# Fitting a nanobody to a Chitinophaga DUF2185 protein

A surface that mixes hydrophobic side chains with amides, hydroxyls and charges poses a double problem: a binder must cover the nonpolar parts while leaving polar groups either solvated or hydrogen bonded. The site studied here, on a DUF2185 domain-containing protein from Chitinophaga, spreads such a mixture across strands, loops and helices. All structures and binding effects below were computed, and none has been tested by experiment.

Target sequence: MNKKFKLSAKEIVDLIPPMGGALATDKITVDGMKIGYMYREKPINELDSGWRFFEGDEGQEYTNNTKNSGVYNVNTIANYDPTIIPYLLMPIGTKMERIPGTNRFKEVFD

Starting nanobody: QVQLQESGGGTVQPGGSLKLSCSAAPERTILIYAMGWFRQAPGQEREFVAGINLIRGSTYYADSVKGRFTISRDNAMNAVYLQMNSVKAEDTAVYYCAAEGVDIGGRTPESGRYWGQGTQVTVSS

Here is the predicted structure of the unmutated complex.
């Protein structure tokens, strides 16, 4: 099934240097919502940046269904929400939540 | 393109065990995010057997193999395995490794499914 993405190839511009792929939920790329939660984990290979991006209100059932997410170039996700760009070099293990009503994120800890 | 290499096929007695392996060698821009196994018996459609999402770590099984087959991965080897236990005559088929990947070298993702050449598993007494 083909997803109806909010941005086309013509709308994607180079905002960041190459840094590999990331996972993002359809809340971002299909529904056009802002990223509210993101974390960086150990990459699965050299092409994986380790970044995982979420709107933040995805339920466990939604996130458990892999059809509700996809893999993208990190630059593509930055085009959807450029507010993540200042954080993309944070180390593996970083977890961040958007400060409500702002373009900034705070680090969170489990 | 993604090069998939299966191994481990052969003949096994009913109730026996066999382990299949598959390694992936993707081209530079193709991020493989899922791998799995399908099988095809003569005169039948290719059917899903087991899969693993490499990012999420979740595993999936066809009902016909649940409890008997286990899919696993080796992150360092870029490989997946299918442990087949308690095999039955109905498991006789050509087993195909499959991978799902996305080409991240362009501005939009181009996802695709890639297939190995297949390895024969024959369950016979």
């Amino acid at each position: 099934m083909n997803k109806k993405f909010k941005l086309s190839a013509k709308e994607i511009v180079d905002l960041i240097p190459p840094m590999g792929g990331a996972l993002a939920t359809d809340k971002i790329t299909v529904d056009g919502m802002k990223i509210g939660y993101m974390y960086r984990e150990k990459p699965i290979n050299e092409l994986d940046s380790g970044w995982r991006f979420f709107e933040g209100d995805e339920g466990q059932e939604y996130t458990n269904n892999t059809k509700n997410s996809g893999v993208y170039n990190v630059n593509t996700i930055a085009n959807y929400d450029p507010t993540i760009i200042p954080y993309l070099l944070m180390p593996i293990g970083t977890k961040m939540e958007r400060i409500p009503g702002t373009n900034r994120f705070k680090e969170v800890f489990d | 393109q993604v090069q998939l290499q299966e191994s481990g096929g052969g003949t096994v007695q009913p109730g026996g065990s066999l382990k299949l392996s598959c390694s992936a060698a993707p081209e530079r821009t193709i991020l493989i995010y899922a791998m799995g196994w399908f099988r095809q018996a003569p005169g039948q459609e290719r059917e899903f057997v087991a899969g693993i999402n490499l990012i999420r770590g979740s595993t999936y099984y066809a009902d016909s193999v649940k409890g008997r087959f286990t899919i696993s991965r080796d992150n360092a080897m870029n490989a997946v395995y299918l442990q087949m236990n308690s095999v039955k005559a109905e498991d006789t088929a050509v087993y195909y490794c499959a991978a799902e990947g996305v080409d991240i070298g362009g501005r939009t993702p181009e996802s695709g499914r890639y297939w190995g050449q297949g390895t024969q598993v024959t369950v016979s007494s």

Residues are numbered sequentially along each chain, without an antibody numbering scheme. Each variant was made from and compared with the parent sequence, the best design up to that point.

## Ile104Leu

With Ile104Leu in CDR3, the nanobody was predicted to bind more tightly. Isoleucine had rested against target Gly20 and Asn73, with a backbone hydrogen bond to the latter. Leucine kept these contacts and also reached target Gly21 and Leu47, perhaps because it branches farther from the backbone. Although binder Arg107 lost its packing against target Ile12 and its backbone bond to Thr76, this variant became the parent sequence.

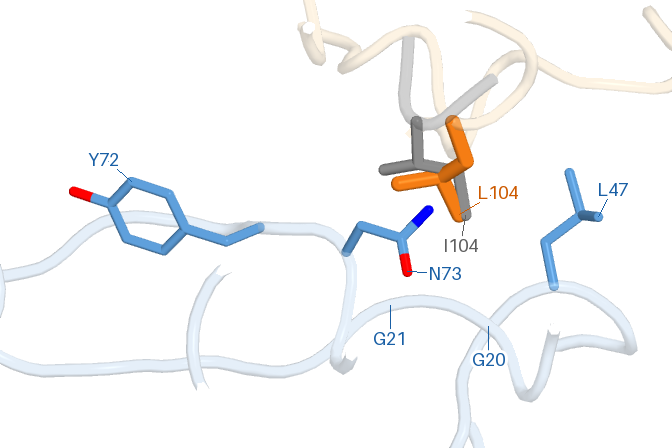
Ile104Leu near target Gly20, Gly21, Leu47 and Asn73, with the old side chain in gray, the new one in orange and target residues in blue. Only one of the repeated predictions is pictured each time, with dashes for its possible hydrogen bonds; the text counts only contacts that most of the models share.

## Arg56Ile

Arg56Ile in CDR2 left predicted affinity about the same. Arginine had touched target Thr66 and hydrogen bonded to the Thr63 backbone, whereas isoleucine lay against Thr66 and Leu23. Binder Asn53 and Ile55 also gained contact with target Thr66 and Leu23, respectively. The added packing may have offset the lost bond, and Arg56 was retained.

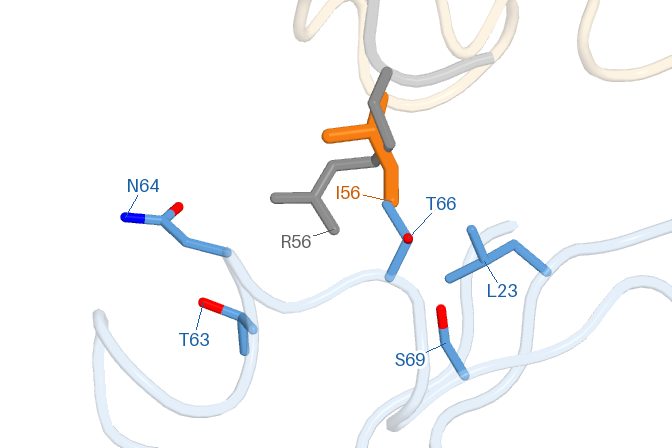
Arg56Ile with target Leu23, Thr63 and Thr66.

## Leu31Gly/Tyr33Met/Leu54Ile

Computed binding went down sharply with Leu31Gly/Tyr33Met/Leu54Ile, which was discarded. In the parent sequence, Leu31 contacted target Gly21, Leu47, Asp48 and Val71, Tyr33 also met Val71, and Leu54 only grazed target Ile44. The variant could not be placed reliably on the target. Removing the side chain at position 31 was a plausible cause, but the substitutions were not separated.

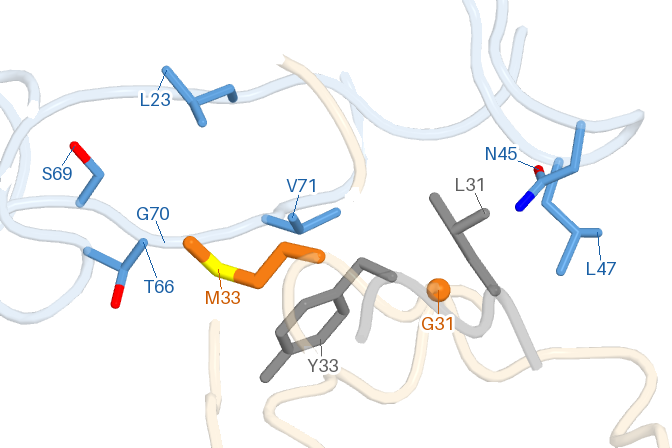
Leu31Gly and Tyr33Met with target residues including Leu47, Gly70 and Val71.

## Leu104Phe

Leu104Phe made predicted binding much weaker. Leucine had fitted against target Gly20, Gly21, Leu47 and Asn73, while phenylalanine gave no dependable model of the complex. Since both isoleucine and leucine had been accommodated, the rigid ring may have been too bulky so near the target backbone. Leu104 stayed in the parent sequence.

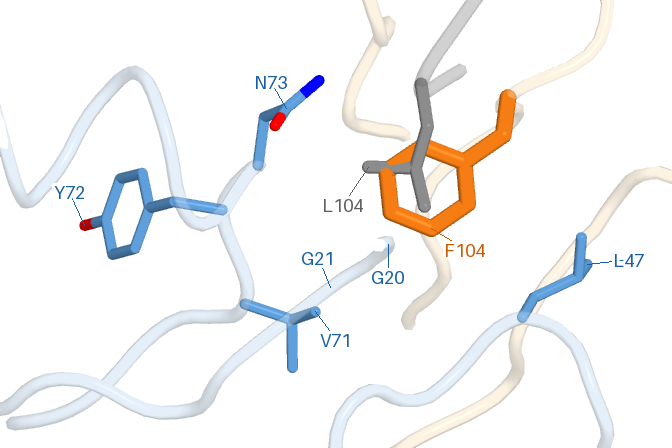
Leu104Phe beside target Gly20, Gly21, Leu47 and Asn73.

## Leu31Phe/Ala34Val/Leu104Ile

Predicted affinity increased with Leu31Phe/Ala34Val/Leu104Ile. Phe31 in CDR1 kept leucine's contacts with target Gly21, Leu47, Asp48 and Val71 and extended to Ile44, suggesting fuller coverage of this largely nonpolar patch. Val34 brushed target Thr66, where alanine had made no steady contact. The restored Ile104 gave up target Gly21 and Leu47 and met Tyr72.

In CDR2, Asn53 gained a hydrogen bond to target Thr66, Ile55 reached target Leu23, and Arg56 exchanged its bond to the target Thr63 backbone for one to Tyr39. This comparison alone could not credit any one substitution, and all three were carried forward.

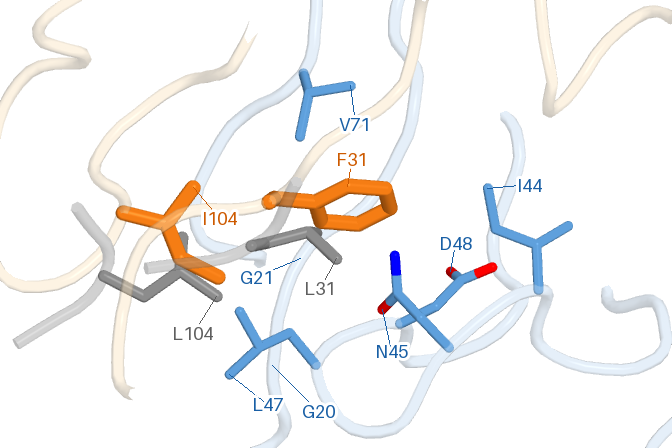
Leu31Phe and Leu104Ile with target Gly20, Gly21, Ile44, Leu47, Asp48 and Val71.

## Tyr33Phe

Computed binding was essentially unchanged by Tyr33Phe. Either ring leaned on target Val71, so the tyrosine hydroxyl appeared to add little at this CDR1 position. The parent sequence kept Tyr33.

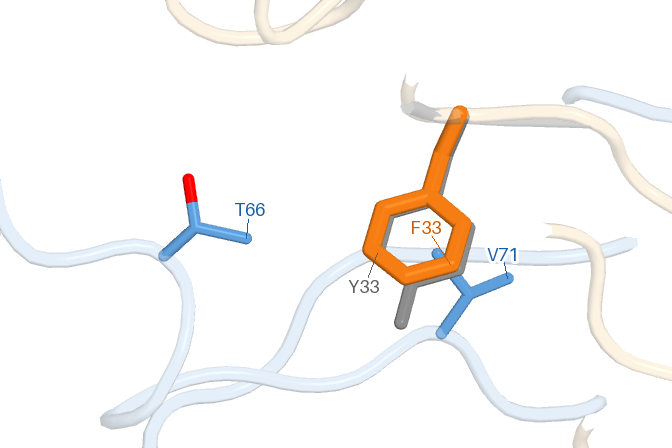
Tyr33Phe near target Thr66 and Val71.

## Phe31Ile

The Phe31Ile variant was predicted to bind far more weakly and was set aside. Isoleucine still touched target Leu47 and Val71 but lost Gly21, Ile44 and Asp48. Hydrophobicity alone seemed insufficient, probably because a shorter, beta-branched side chain could not span the patch covered by the ring.

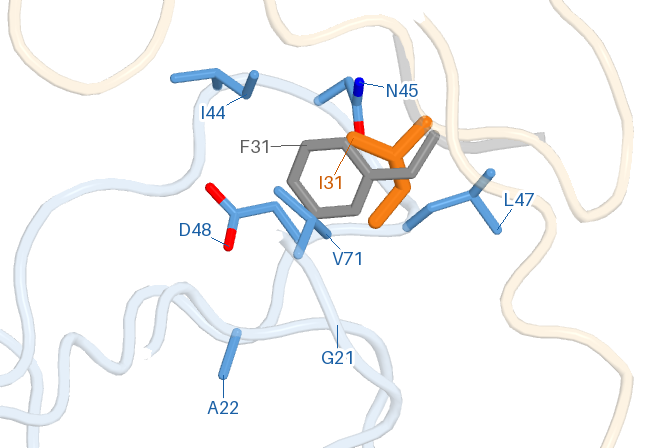
Phe31Ile among target Gly21, Ile44, Leu47, Asp48 and Val71.

## Phe31Leu

Phe31Leu, a return to the starting residue, was expected to reduce affinity. Leucine held target Gly21, Leu47 and Asp48 but not Ile44 or Val71. Binder Ile32 gained a backbone hydrogen bond to target Asn45, while binder Asn53 and Tyr60 lost their bonds to target Thr66, and Tyr60 its bond to the target Asn64 backbone. This single reversion indicated that phenylalanine itself contributed to the earlier gain, and Phe31 was kept.

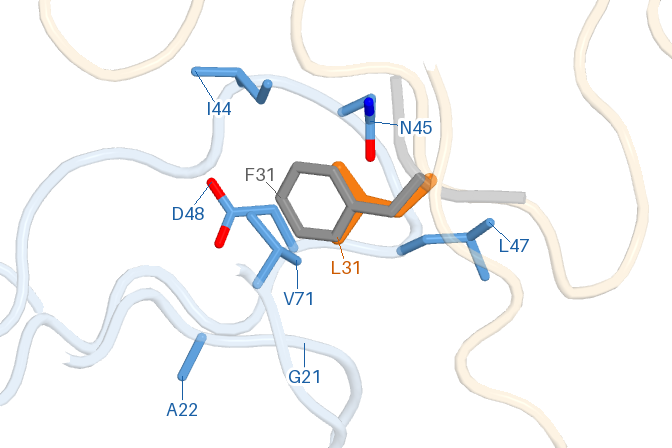
Phe31Leu among target Gly21, Ile44, Leu47, Asp48 and Val71.

## Ile55Tyr

With Ile55Tyr in CDR2, predicted affinity decreased greatly. Isoleucine had sat against target Leu23, Ile44 and Arg52, and tyrosine lost Arg52. Hydrogen bonds from binder Asn53, Arg56 and Tyr60 to target Thr66, Tyr39 and the Asn64 backbone, respectively, also disappeared, although Arg56 regained the target Thr63 backbone. The large ring may have displaced the loop. Ile55 remained.

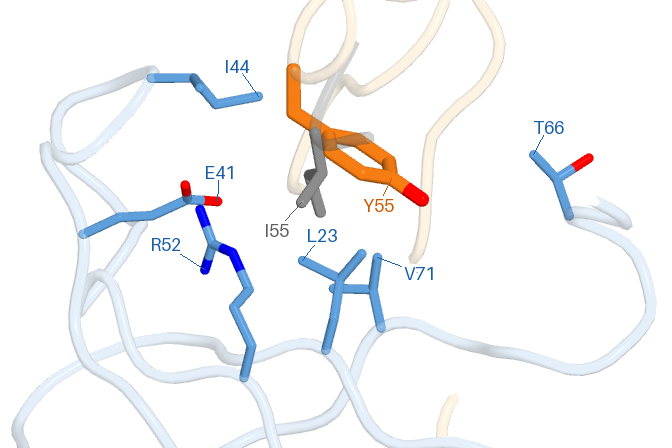
Ile55Tyr with target Leu23, Ile44 and Arg52.

## Thr29Phe/Tyr33Lys/Ile55Val

Predicted binding was much weaker for Thr29Phe/Tyr33Lys/Ile55Val, and none of these was adopted. Position 29 only skimmed target Leu47 with either side chain. Lys33 lost the ring's contact with target Val71, and Val55 kept target Leu23 but lost Ile44 and Arg52. The CDR2 hydrogen bonds changed just as they had with Ile55Tyr. Reduced packing at position 33, position 55 or both could have been responsible.

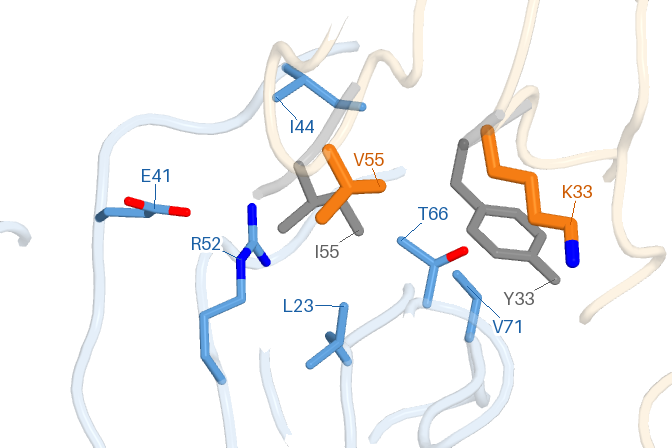
Ile55Val and Tyr33Lys with target Leu23, Ile44, Arg52 and Val71.

## Pro109Glu

Pro109Glu in CDR3 was expected to enhance affinity. Proline had rested on target Phe5 and Tyr72. Glutamate lay against target Tyr72 and Thr76 and formed hydrogen bonds with Thr76 and with both the side chain and backbone of Asn73. A carboxylate can accept bonds from hydroxyl and amide groups, which probably suited this polar spot.

Binder Gly106 also gained a backbone bond to target Asn73, and binder Ser58 met target Asn64 and bonded to its backbone. In exchange, binder Ile104 and Thr108 lost packing against target Tyr72 and Ala9, respectively, and binder Arg107 lost a backbone bond to target Thr76. Glu109 entered the parent sequence.

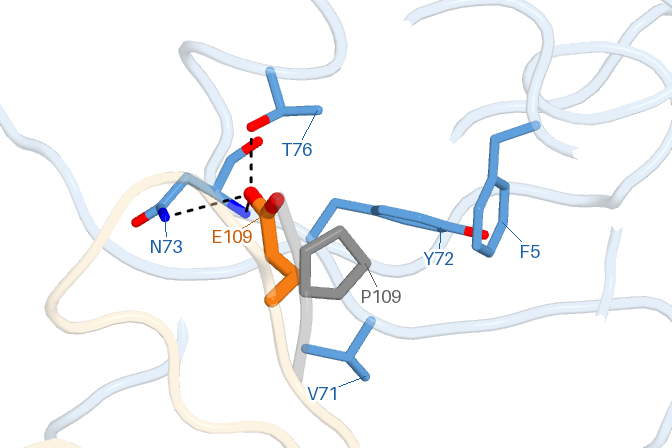
Pro109Glu beside target Phe5, Tyr72, Asn73 and Thr76.

## Thr108Ser

Computed binding went down with Thr108Ser. Threonine had only grazed target Ala9, and serine made no steady contact. Binder Ile104 gained target Leu47, but binder Gly106 and Glu109 each lost hydrogen bonding to target Asn73. Threonine's branched side chain may therefore have helped shape CDR3, and it was retained.

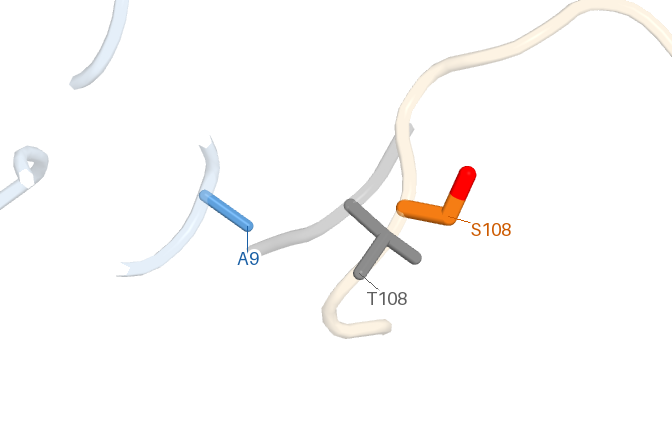
Thr108Ser near target Ala9.

## Ile32Thr

The Ile32Thr variant was predicted to bind more weakly. Isoleucine in CDR1 had lightly touched target Ile44 and Asn45, and threonine brushed only Ile44, a difference that explained little. Farther away, binder Ile104 gained target Leu47, but it and Gly106 lost their backbone bonds to target Asn73, and binder Ser58 lost its bond to target Asn64. An indirect effect on loop positioning seemed possible. Ile32 was kept.

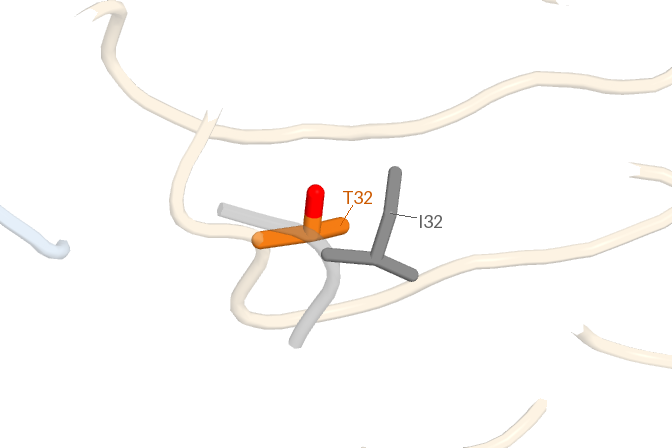
Ile32Thr, with no target residue close enough to be drawn.

## Leu54Arg/Ile55Tyr/Glu109Asp

Predicted affinity decreased steeply with Leu54Arg/Ile55Tyr/Glu109Asp, so the parent sequence stood. No trustworthy bound arrangement emerged. Leu54 had been marginal, but Ile55 had contacted target Leu23, Ile44 and Arg52, and Glu109 had bonded to target Asn73 and Thr76. Ile55Tyr had been very damaging alone and might have sufficed here, leaving the effects of arginine and the shorter aspartate unresolved.

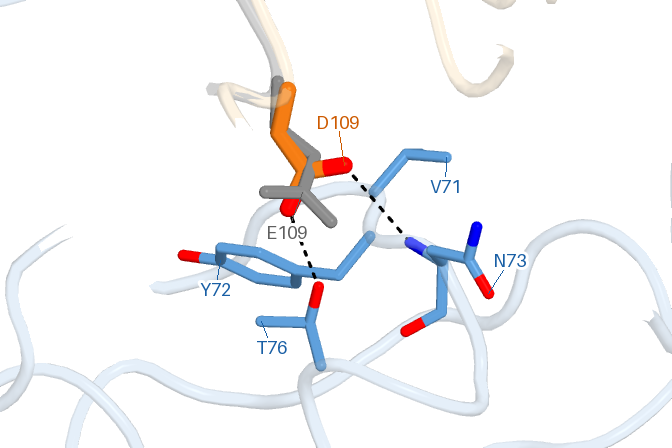
Glu109Asp with target Tyr72, Asn73 and Thr76.

## Arg56Leu/Gly106Ser/Glu109Ser

Arg56Leu/Gly106Ser/Glu109Ser was predicted to bind about as tightly as the parent sequence, which it did not replace. Leu56 kept arginine's contact with target Leu23 but lost Phe54 and the hydrogen bonds to Tyr39 and Thr63. Ser106 lost the backbone bond to target Asn73, and Ser109 rested on target Phe5 and Tyr72 without glutamate's bonds. Binder Tyr33 and Arg107 gained target Gly70 and Ala9, respectively, while framework Asn75 left target Ile44. The contacts did not readily explain why these losses cost so little.

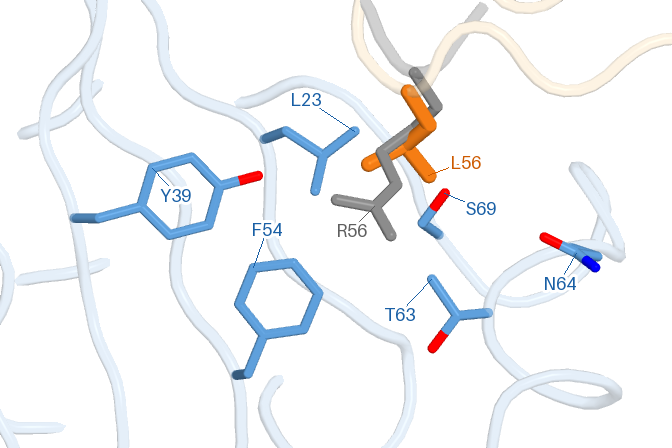
Arg56Leu with target Leu23, Tyr39, Phe54 and Thr63.

## Phe31His

Phe31His was expected to reduce affinity severely. Phenylalanine had covered target Gly21, Ile44, Asn45, Leu47, Asp48 and Val71, whereas the histidine variant had no reliable placement. The smaller, more polar imidazole was probably a poor match for the aliphatic side chains there. Phe31 stayed.

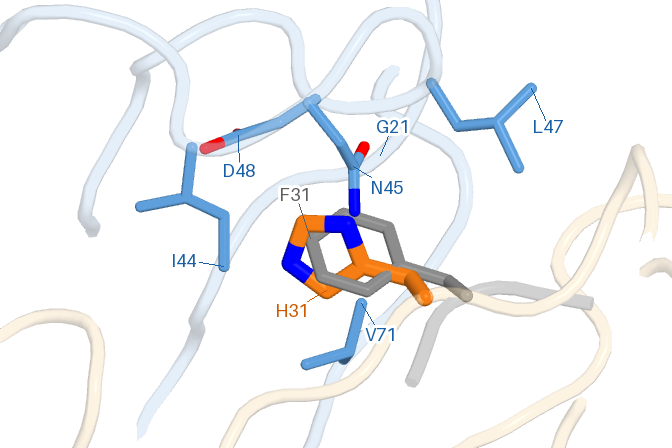
Phe31His among target Gly21, Ile44, Asn45, Leu47, Asp48 and Val71.

## Ile55Thr

Ile55Thr brought computed binding far down and was not kept. Threonine touched target Ile44 but lost Leu23 and Arg52. Neighboring binder Arg56 also lost target Leu23, Phe54 and its hydrogen bond to Thr63. Because threonine preserves beta branching, isoleucine's size and nonpolar character appeared to matter.

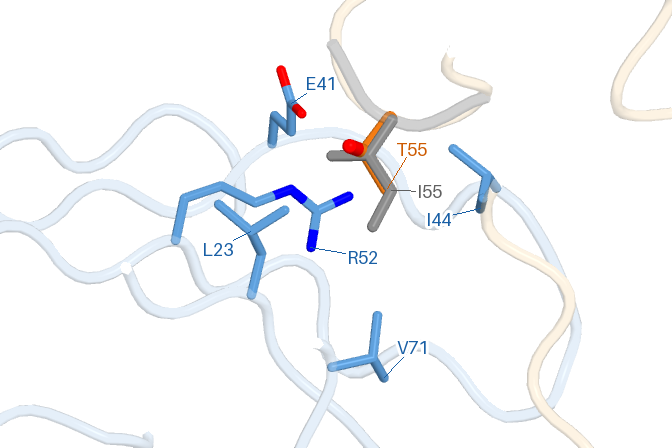
Ile55Thr with target Leu23, Ile44 and Arg52.

## Tyr60Met

Predicted binding held roughly steady with Tyr60Met in CDR2. Tyrosine had lain against target Thr66 and hydrogen bonded to it and to the Asn64 backbone, while methionine made no persistent contact. Those bonds may have offered little advantage over bonds to water. Tyr60 remained in the parent sequence.

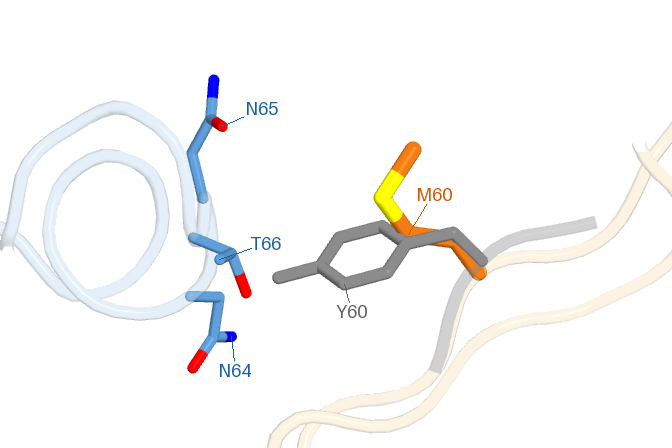
Tyr60Met near target Asn64, Asn65 and Thr66.

## Thr29Leu

With Thr29Leu in CDR1, predicted affinity decreased. Both side chains merely brushed target Leu47, so local contacts gave no explanation. Binder Ile104 gained target Leu47, but binder Arg56 lost target Phe54 and binder Ser58 lost target Asn64, suggesting a small shift in how the nanobody sat. Thr29 was retained.

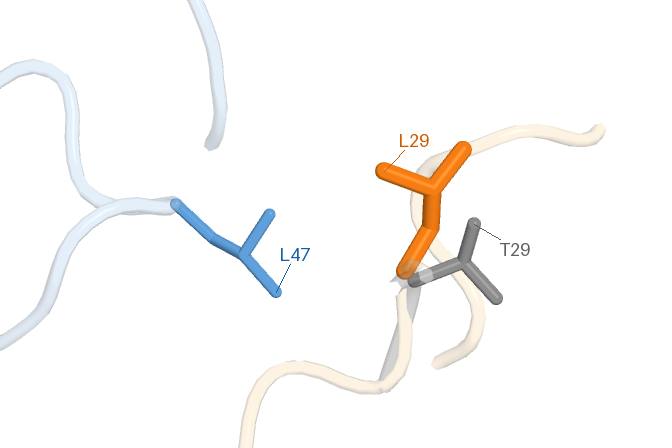
Thr29Leu near target Leu47.

## The resulting design and what the target favors

The best design was the Pro109Glu variant, which differed from the start by Leu31Phe/Ala34Val/Pro109Glu. It was predicted to bind far more tightly than the starting nanobody, and its interface was modeled with confidence.

Final nanobody: QVQLQESGGGTVQPGGSLKLSCSAAPERTIFIYVMGWFRQAPGQEREFVAGINLIRGSTYYADSVKGRFTISRDNAMNAVYLQMNSVKAEDTAVYYCAAEGVDIGGRTEESGRYWGQGTQVTVSS

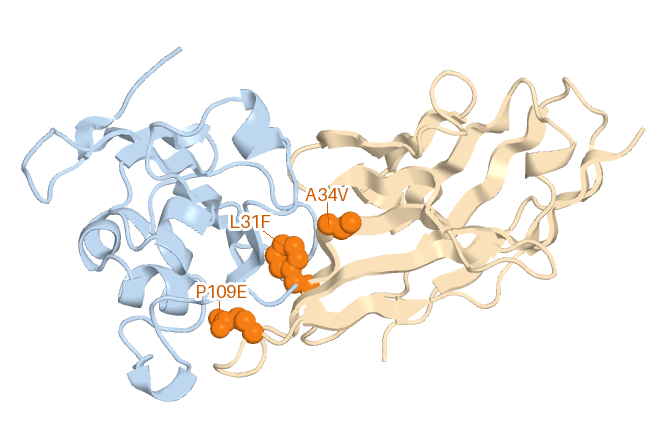
The whole final complex, with the target in pale blue, the binder in pale orange and the side chains that differ from the start as orange spheres.

Above all, the predictions favored well-fitted hydrophobic side chains at binder positions 31 and 55. Position 31 did best with phenylalanine spanning target Ile44, Leu47 and Val71, with leucine poorer and isoleucine or histidine far poorer. Position 55 favored isoleucine against target Leu23, Ile44 and Arg52 over bulky tyrosine or small, polar threonine. At position 33, either tyrosine or phenylalanine served against target Val71.

In CDR3, the models favored an aliphatic residue over phenylalanine at position 104, beside target Gly20. Leucine outperformed isoleucine in the starting background but was never combined with Phe31. Glutamate was preferred to proline at position 109, facing target Asn73 and Thr76, although serine was tolerated in one combination. Binder Arg107 formed a salt bridge with target Asp14 but was never varied.

Binder positions 56 and 60 could surrender hydrogen bonds at little predicted cost. By contrast, the predictions argued against Thr29Leu, Ile32Thr and Thr108Ser, so residues that scarcely touch this target should not be assumed free to change.